Q: The target is a response regulator from Gemmata, possibly just one domain of it: MLAPVGSLVLVVDDDPAVRAVVSLMVTHLGHTALVATCGAEAVALAAERNPTAALLDVRMPGMDGPATLDALRAFDPAIQCAFLTGHPGEYAEGELYGRGAVAVLAKPVTLTTLGAALDRALSPVTV

The starting design is an 89-residue minibinder: SEEEEKEKISRYVEEVQELYKRIVSLIEKGELNKEIIERLEEEIRELREKVKGLKNELFKEMLLEILEIFLEMLEEEARELEEEEENED

Predicted complex (target, then binder):
Amino acid sequence: MLAPVGSLVLVVDDDPAVRAVVSLMVTHLGHTALVATCGAEAVALAAERNPTAALLDVRMPGMDGPATLDALRAFDPAIQCAFLTGHPGEYAEGELYGRGAVAVLAKPVTLTTLGAALDRALSPVTV
Amino acid sequence: SEEEEKEKISRYVEEVQELYKRIVSLIEKGELNKEIIERLEEEIRELREKVKGLKNELFKEMLLEILEIFLEMLEEEARELEEEEENED
Repeated sequence: MLAPVGSLVLVVDDDPAVRAVVSLMVTHLGHTALVATCGAEAVALAAERNPTAALLDVRMPGMDGPATLDALRAFDPAIQCAFLTGHPGEYAEGELYGRGAVAVLAKPVTLTTLGAALDRALSPVTV
Repeated sequence: SEEEEKEKISRYVEEVQELYKRIVSLIEKGELNKEIIERLEEEIRELREKVKGLKNELFKEMLLEILEIFLEMLEEEARELEEEEENED
């Protein structure tokens, strides 16, 4: 069995430090990070690049994380999304999971929690 | 060797993750002060020098960028502390 080629993972957050650190982690885990600073940019890049998974900040100015998930799923129902949340009890975790998120991660994100979320979102084995 | 290089990259990724967690925690708790900022900046500069020694250009560039972002975050915090001391306009 050959090792799978790394997946294209969209990283969406308006905080430049979060974008950079999460992108580093995605890259370190063997995937390719595609970065967006807002929901609108995320939707545009996803339409162009067809990422397999998206890591979405919950709170962003304008189009927030949940709205971004809805927009992404409207044209790519197969995309797997996880949310990044800045505060415990930003609540509506059930609402986030109800929208189809595979994981909800507290910031600051770690390699362990991100790796687990990407394992759920991505299929690393294809024969 | 390439195995040594991979181990360095993994170690530096972990160090960056820990630095980020510490900086965010200190900001959220309101525990940053000038002395702590200076100490963090020294840690970042020391790691930056280690990262410059990496052969892997992708990881070197990513790590250096993040360390610069951390320095910018700390500089912004230092400016905010200075503005609070001035208490003007």

Where do they meet?

A: Binder helices 1 and 3 cover a largely nonpolar helical stretch of the target, from P16 to H28, along with L111 and loop residues around P108. All structures and outcomes here are predictions, with no affinity measurements behind them. Each mutation is made on the template, the best design so far, and compared with it.

Q: Round 1 is F70Y, in helix 3, where the phenylalanine rests against target V21. What happens?

A: The calculation strongly disfavors it, and no reliable binding pose emerges. The added hydroxyl probably ends up in nonpolar surroundings without a hydrogen-bond partner.

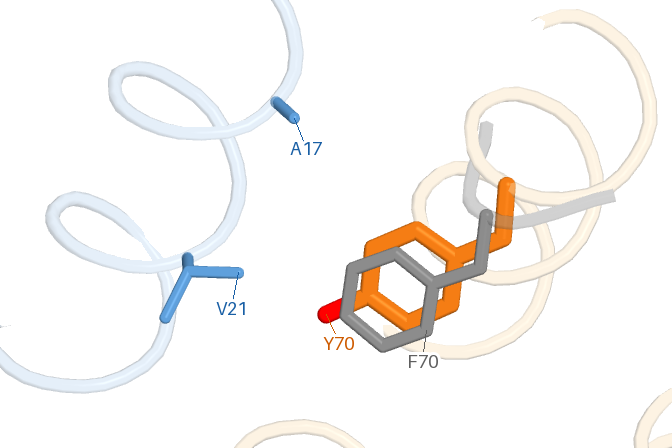
Binder mutation F70Y near target A17 and V21, with the old side chain in gray, the new one in orange and target residues in blue. Throughout, dashed lines are the polar contacts of just the one model drawn; the discussion ignores those that don't recur across predictions.

Q: Q17, in helix 1, touches target M25 and T110 and hydrogen-bonds to the backbone of L111. What about Q17K?

A: It is much less likely to bind, by the model, which cannot place it with confidence. Burying a charge beside target M25 may be too costly.

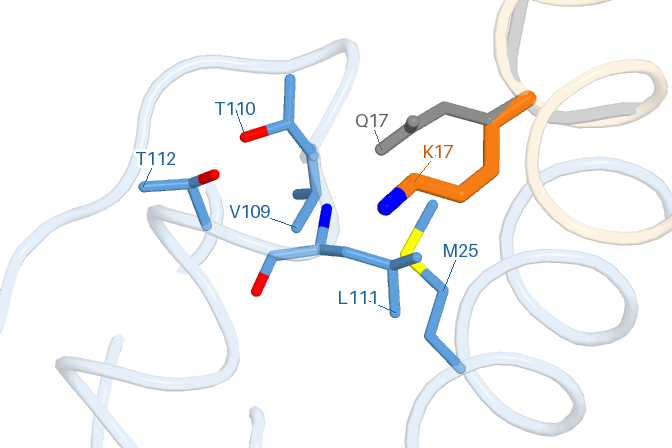
Q17K laid onto the template's pose, with target M25, T110 and L111.

Q: Next is Y20S. This helix 1 tyrosine reaches target A17, V21 and P108.

A: That is predicted to be very damaging, leaving no dependable pose. Serine is presumably too small and polar to cover the surface the ring spans.

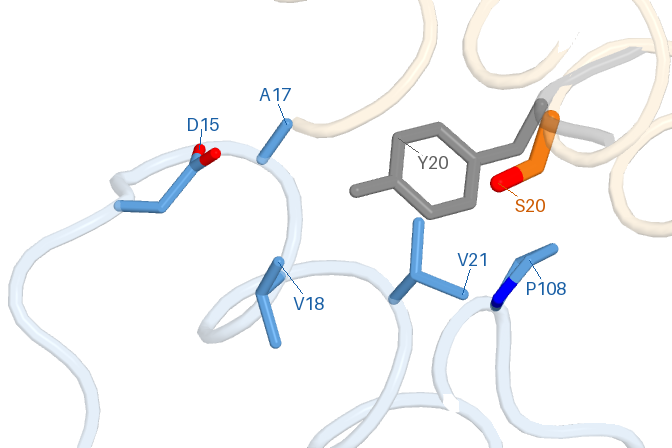
Y20S laid onto the template's pose, with target A17, V21 and P108.

Q: Binder E28, further along helix 1, has no consistent contact with the target. How does E28R fare?

A: It is a better predicted binder and becomes the template. The arginine grazes target G86, K107 and P108. Its reach and hydrogen-bond donors may suit the backbone carbonyls of these loops, and the swap also removes a negative charge.

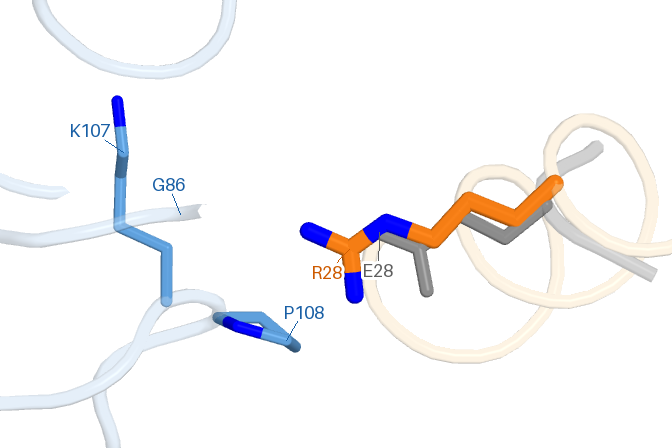
E28R with target G86, K107 and P108.

Q: S10, in helix 1, only brushes target H28. What does S10D do?

A: The calculation strongly favors it, so it joins E28R in the template. The aspartate hydrogen-bonds to target H28, and turning a glancing contact into a defined polar one is the likely gain.

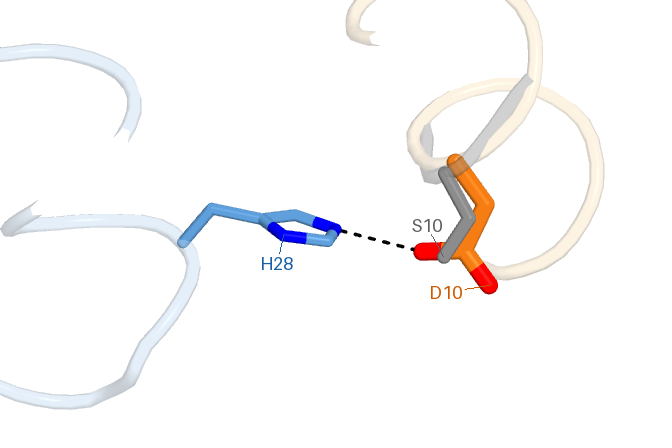
S10D with target H28.

Q: Round 6 is I69V, in helix 3, where the isoleucine lies against target A17.

A: The result is a poorer predicted binder. Valine still touches target A17, but with one carbon fewer it may fill the space over that small residue less well.

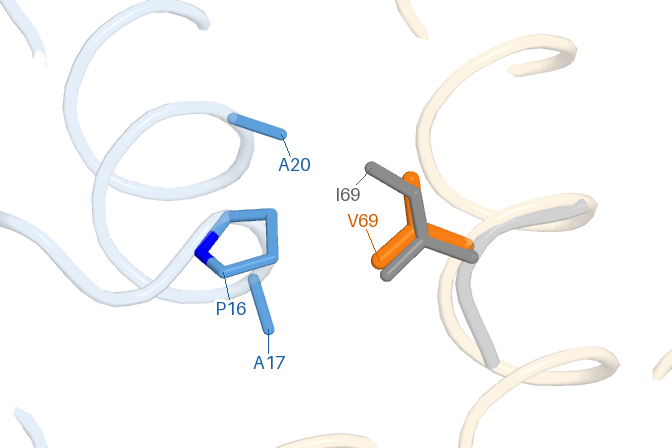
I69V with target P16, A17 and A20.

Q: And K21R? The helix 1 lysine leans on target P108.

A: By the model, binding becomes far less likely. Arginine keeps both the positive charge and the contact with P108, so the contacts do not explain the drop.

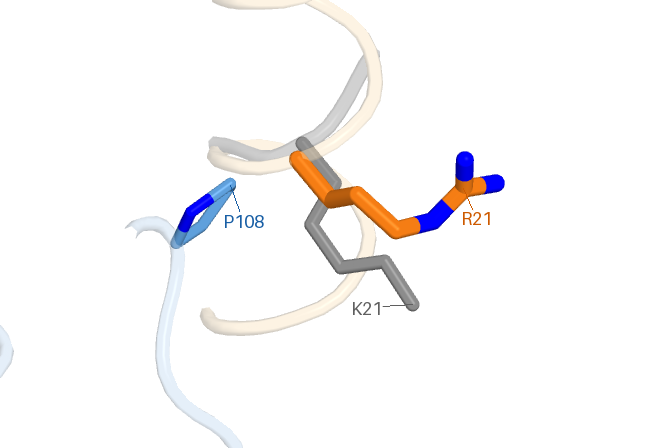
K21R with target P108.

Q: Binder D10 now hydrogen-bonds to target H28. What comes of D10R?

A: It is heavily disfavored by the calculation. Arginine lies against the histidine, but the hydrogen bond is gone, suggesting that contact alone cannot replace a short acceptor.

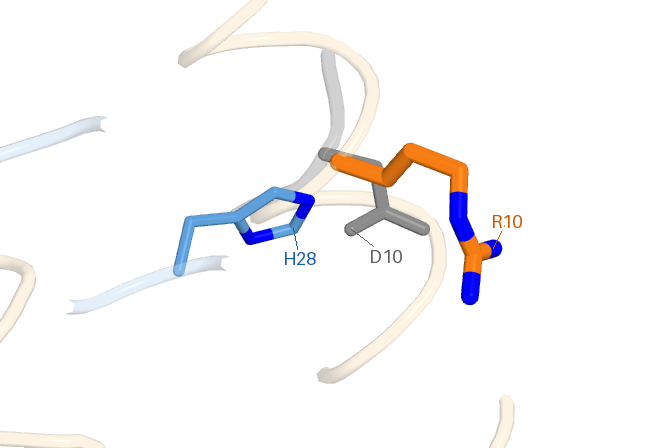
D10R with target H28.

Q: Round 9 is Q17L. The glutamine still meets target M25 and T110 and bonds to the L111 backbone.

A: This is predicted to be advantageous, and the template now carries S10D+Q17L+E28R. Leucine keeps the contact with target M25 while giving up T110 and the hydrogen bond. Taken with the lysine result, this suggests that a nonpolar fit matters more here than the bond does.

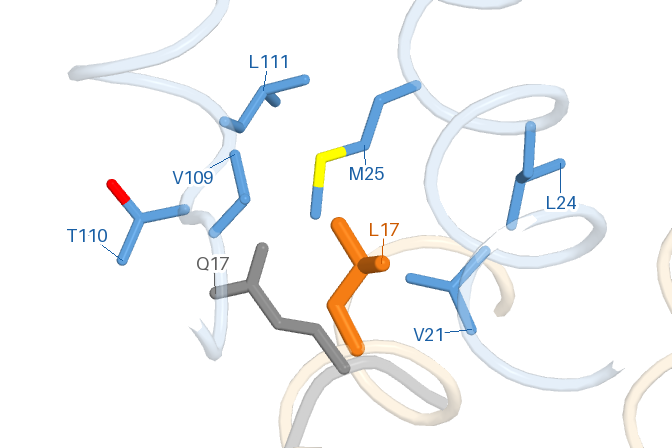
Q17L with target M25, T110 and L111.

Q: What about I69L, again replacing the isoleucine on target A17?

A: It is predicted to be tolerated, scarcely changing the outlook, so the template keeps I69. Leucine shifts the contact to target P16. Since it matches isoleucine in size and valine does not, bulk may count for more than branching here.

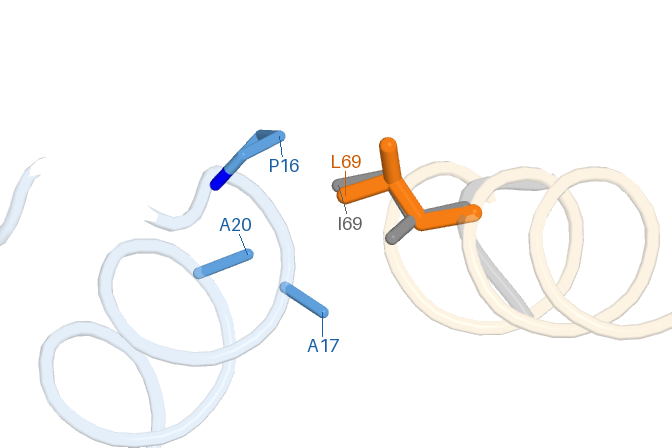
I69L with target P16, A17 and A20.

Q: V13, in helix 1, sits against target L24 and H28. How does V13Y do?

A: It is a far poorer predicted binder, with no convincing placement on the target. A large ring probably cannot fit where the compact valine does.

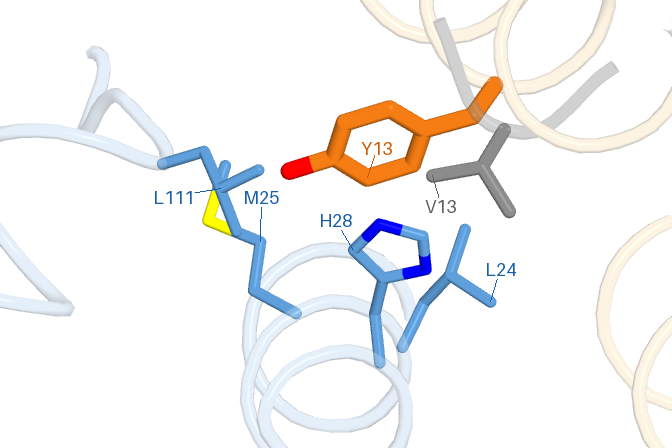
V13Y with target L24, M25, H28 and L111.

Q: Round 12 is D10Y, replacing the aspartate that bonds to target H28.

A: The predicted damage is severe. Tyrosine only skims the histidine and forms no hydrogen bond to it. Like serine and arginine, it lacks the carboxylate that seems to matter at this position.

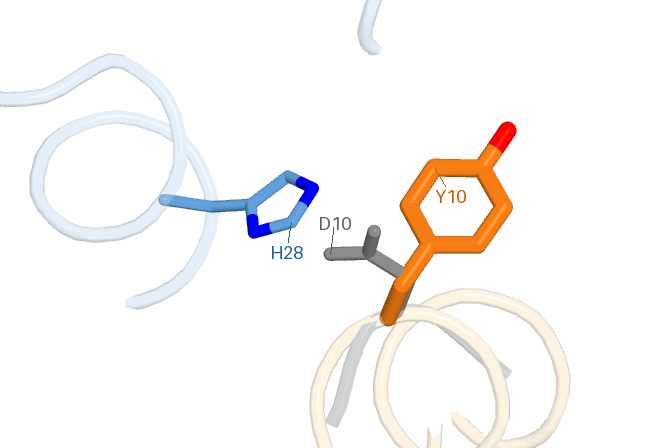
D10Y with target H28.

Q: F59, in helix 3, covers target L24, T27 and H28. What follows from F59D?

A: The calculation disfavors it by a wide margin. Aspartate holds no lasting contact, and the losses spread: binder D10 loses its bond to target H28, binder L58 leaves target T27, and binder I66 leaves target V21. The ring appears to steady the surrounding interface.

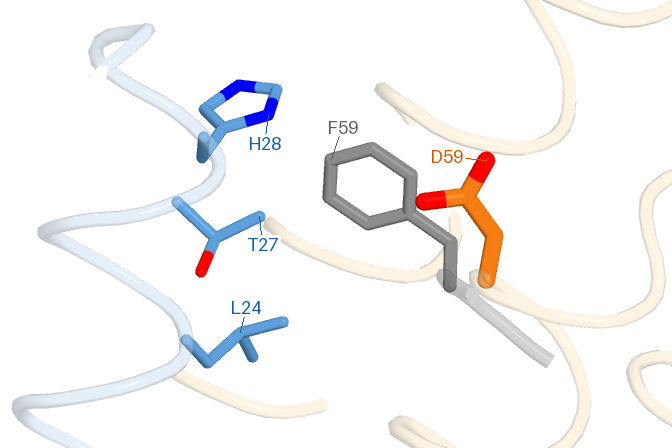
F59D with target L24, T27 and H28.

Q: Next comes M62I, in helix 3. The methionine stretches over target S23, L24 and T27.

A: That variant is less likely to bind, by the model. Isoleucine retains target L24 and T27 but misses S23, perhaps because its shorter, branched chain cannot follow the surface as methionine does.

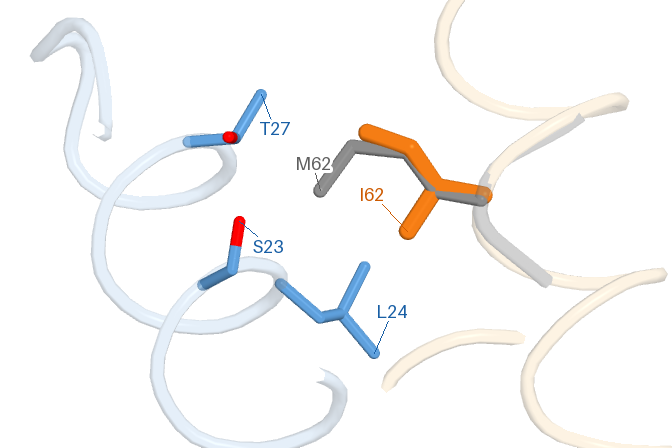
M62I with target S23, L24 and T27.

Q: And F59Y, at the phenylalanine on target L24, T27 and H28?

A: The calculation rates it about level with the template, which keeps F59. Tyrosine preserves those contacts and adds a hydrogen bond to target H28. The ring seems to do the work, with the new bond perhaps only repaying the cost of taking the hydroxyl out of water.

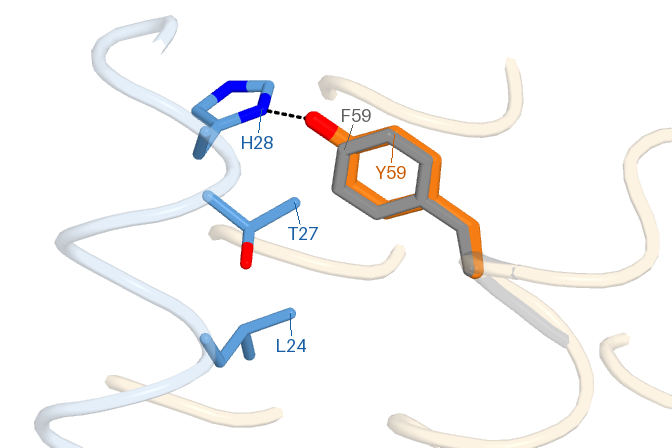
F59Y with target L24, T27 and H28.

Q: In the current template, binder Y20 touches target V21 and P108. What does Y20M do?

A: It is predicted to be damaging. Methionine contacts target A17, V18 and V21, and binder L17 gains target L111, but position 20 no longer reaches P108. The new contacts apparently do not compensate for losing a ring against that proline.

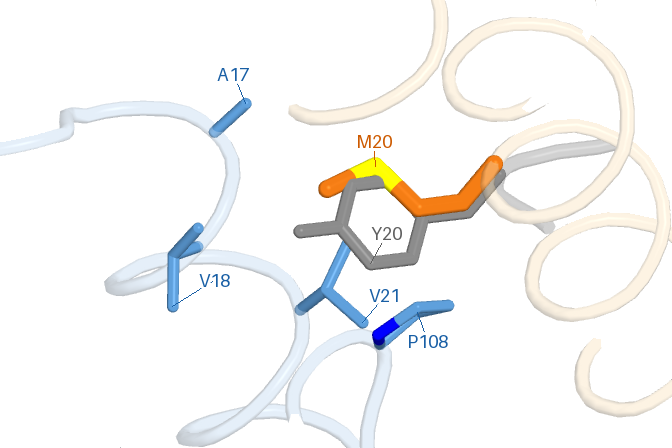
Y20M with target A17, V18, V21 and P108.

Q: What about Y20V, replacing the same tyrosine on target V21 and P108?

A: It is a poorer predicted binder than the template. Valine hardly reaches target V21 and misses P108. Binder L17 picks up target L111, while binder F70 moves from target V21 to A17. Together with serine and methionine, this points to a need for a broad side chain bridging the target's helix and loop.

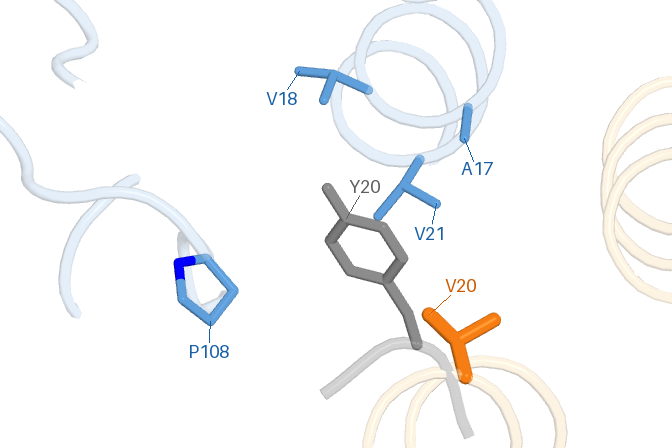
Y20V with target A17, V18, V21 and P108.

Q: Which design is best overall?

A: The one carrying S10D+Q17L+E28R: SEEEEKEKIDRYVEEVLELYKRIVSLIRKGELNKEIIERLEEEIRELREKVKGLKNELFKEMLLEILEIFLEMLEEEARELEEEEENED

It is a far better predicted binder than the start, with a confidently modelled interface. In this structure, binder R28 hydrogen-bonds to the backbone of target G86 and K107.

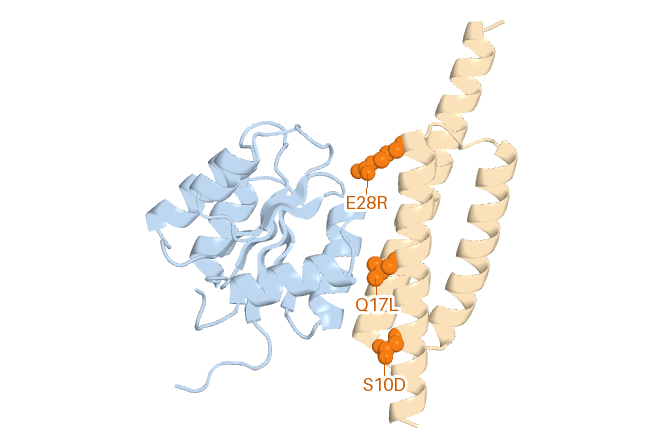
The final complex, with the target in pale blue, the binder in pale orange and the side chains that differ from the start as orange spheres.

Q: So what does this target want from a binder?

A: The predictions favor a closely fitted nonpolar core with polar contacts at its ends. On binder helix 1, that means a compact V13 against target L24 and H28, a nonpolar L17 against target M25, and the Y20 ring across target V21 and P108. On helix 3, they favor phenylalanine or tyrosine at 59, flexible methionine at 62, isoleucine or leucine at 69, and phenylalanine at 70. Binder L63 and I66 also cover target L24, though neither is varied here. At the ends, they favor aspartate at binder position 10 for target H28, and arginine at 28 for the G86 and K107 backbone.

By the same predictions, avoid lysine at binder position 17, aspartate at 59, a bulky ring at 13, a hydroxyl on the ring at 70, smaller side chains at 20 or 69, and isoleucine at 62. Keep the carboxylate at 10 and the lysine at 21, where even arginine is strongly disfavored.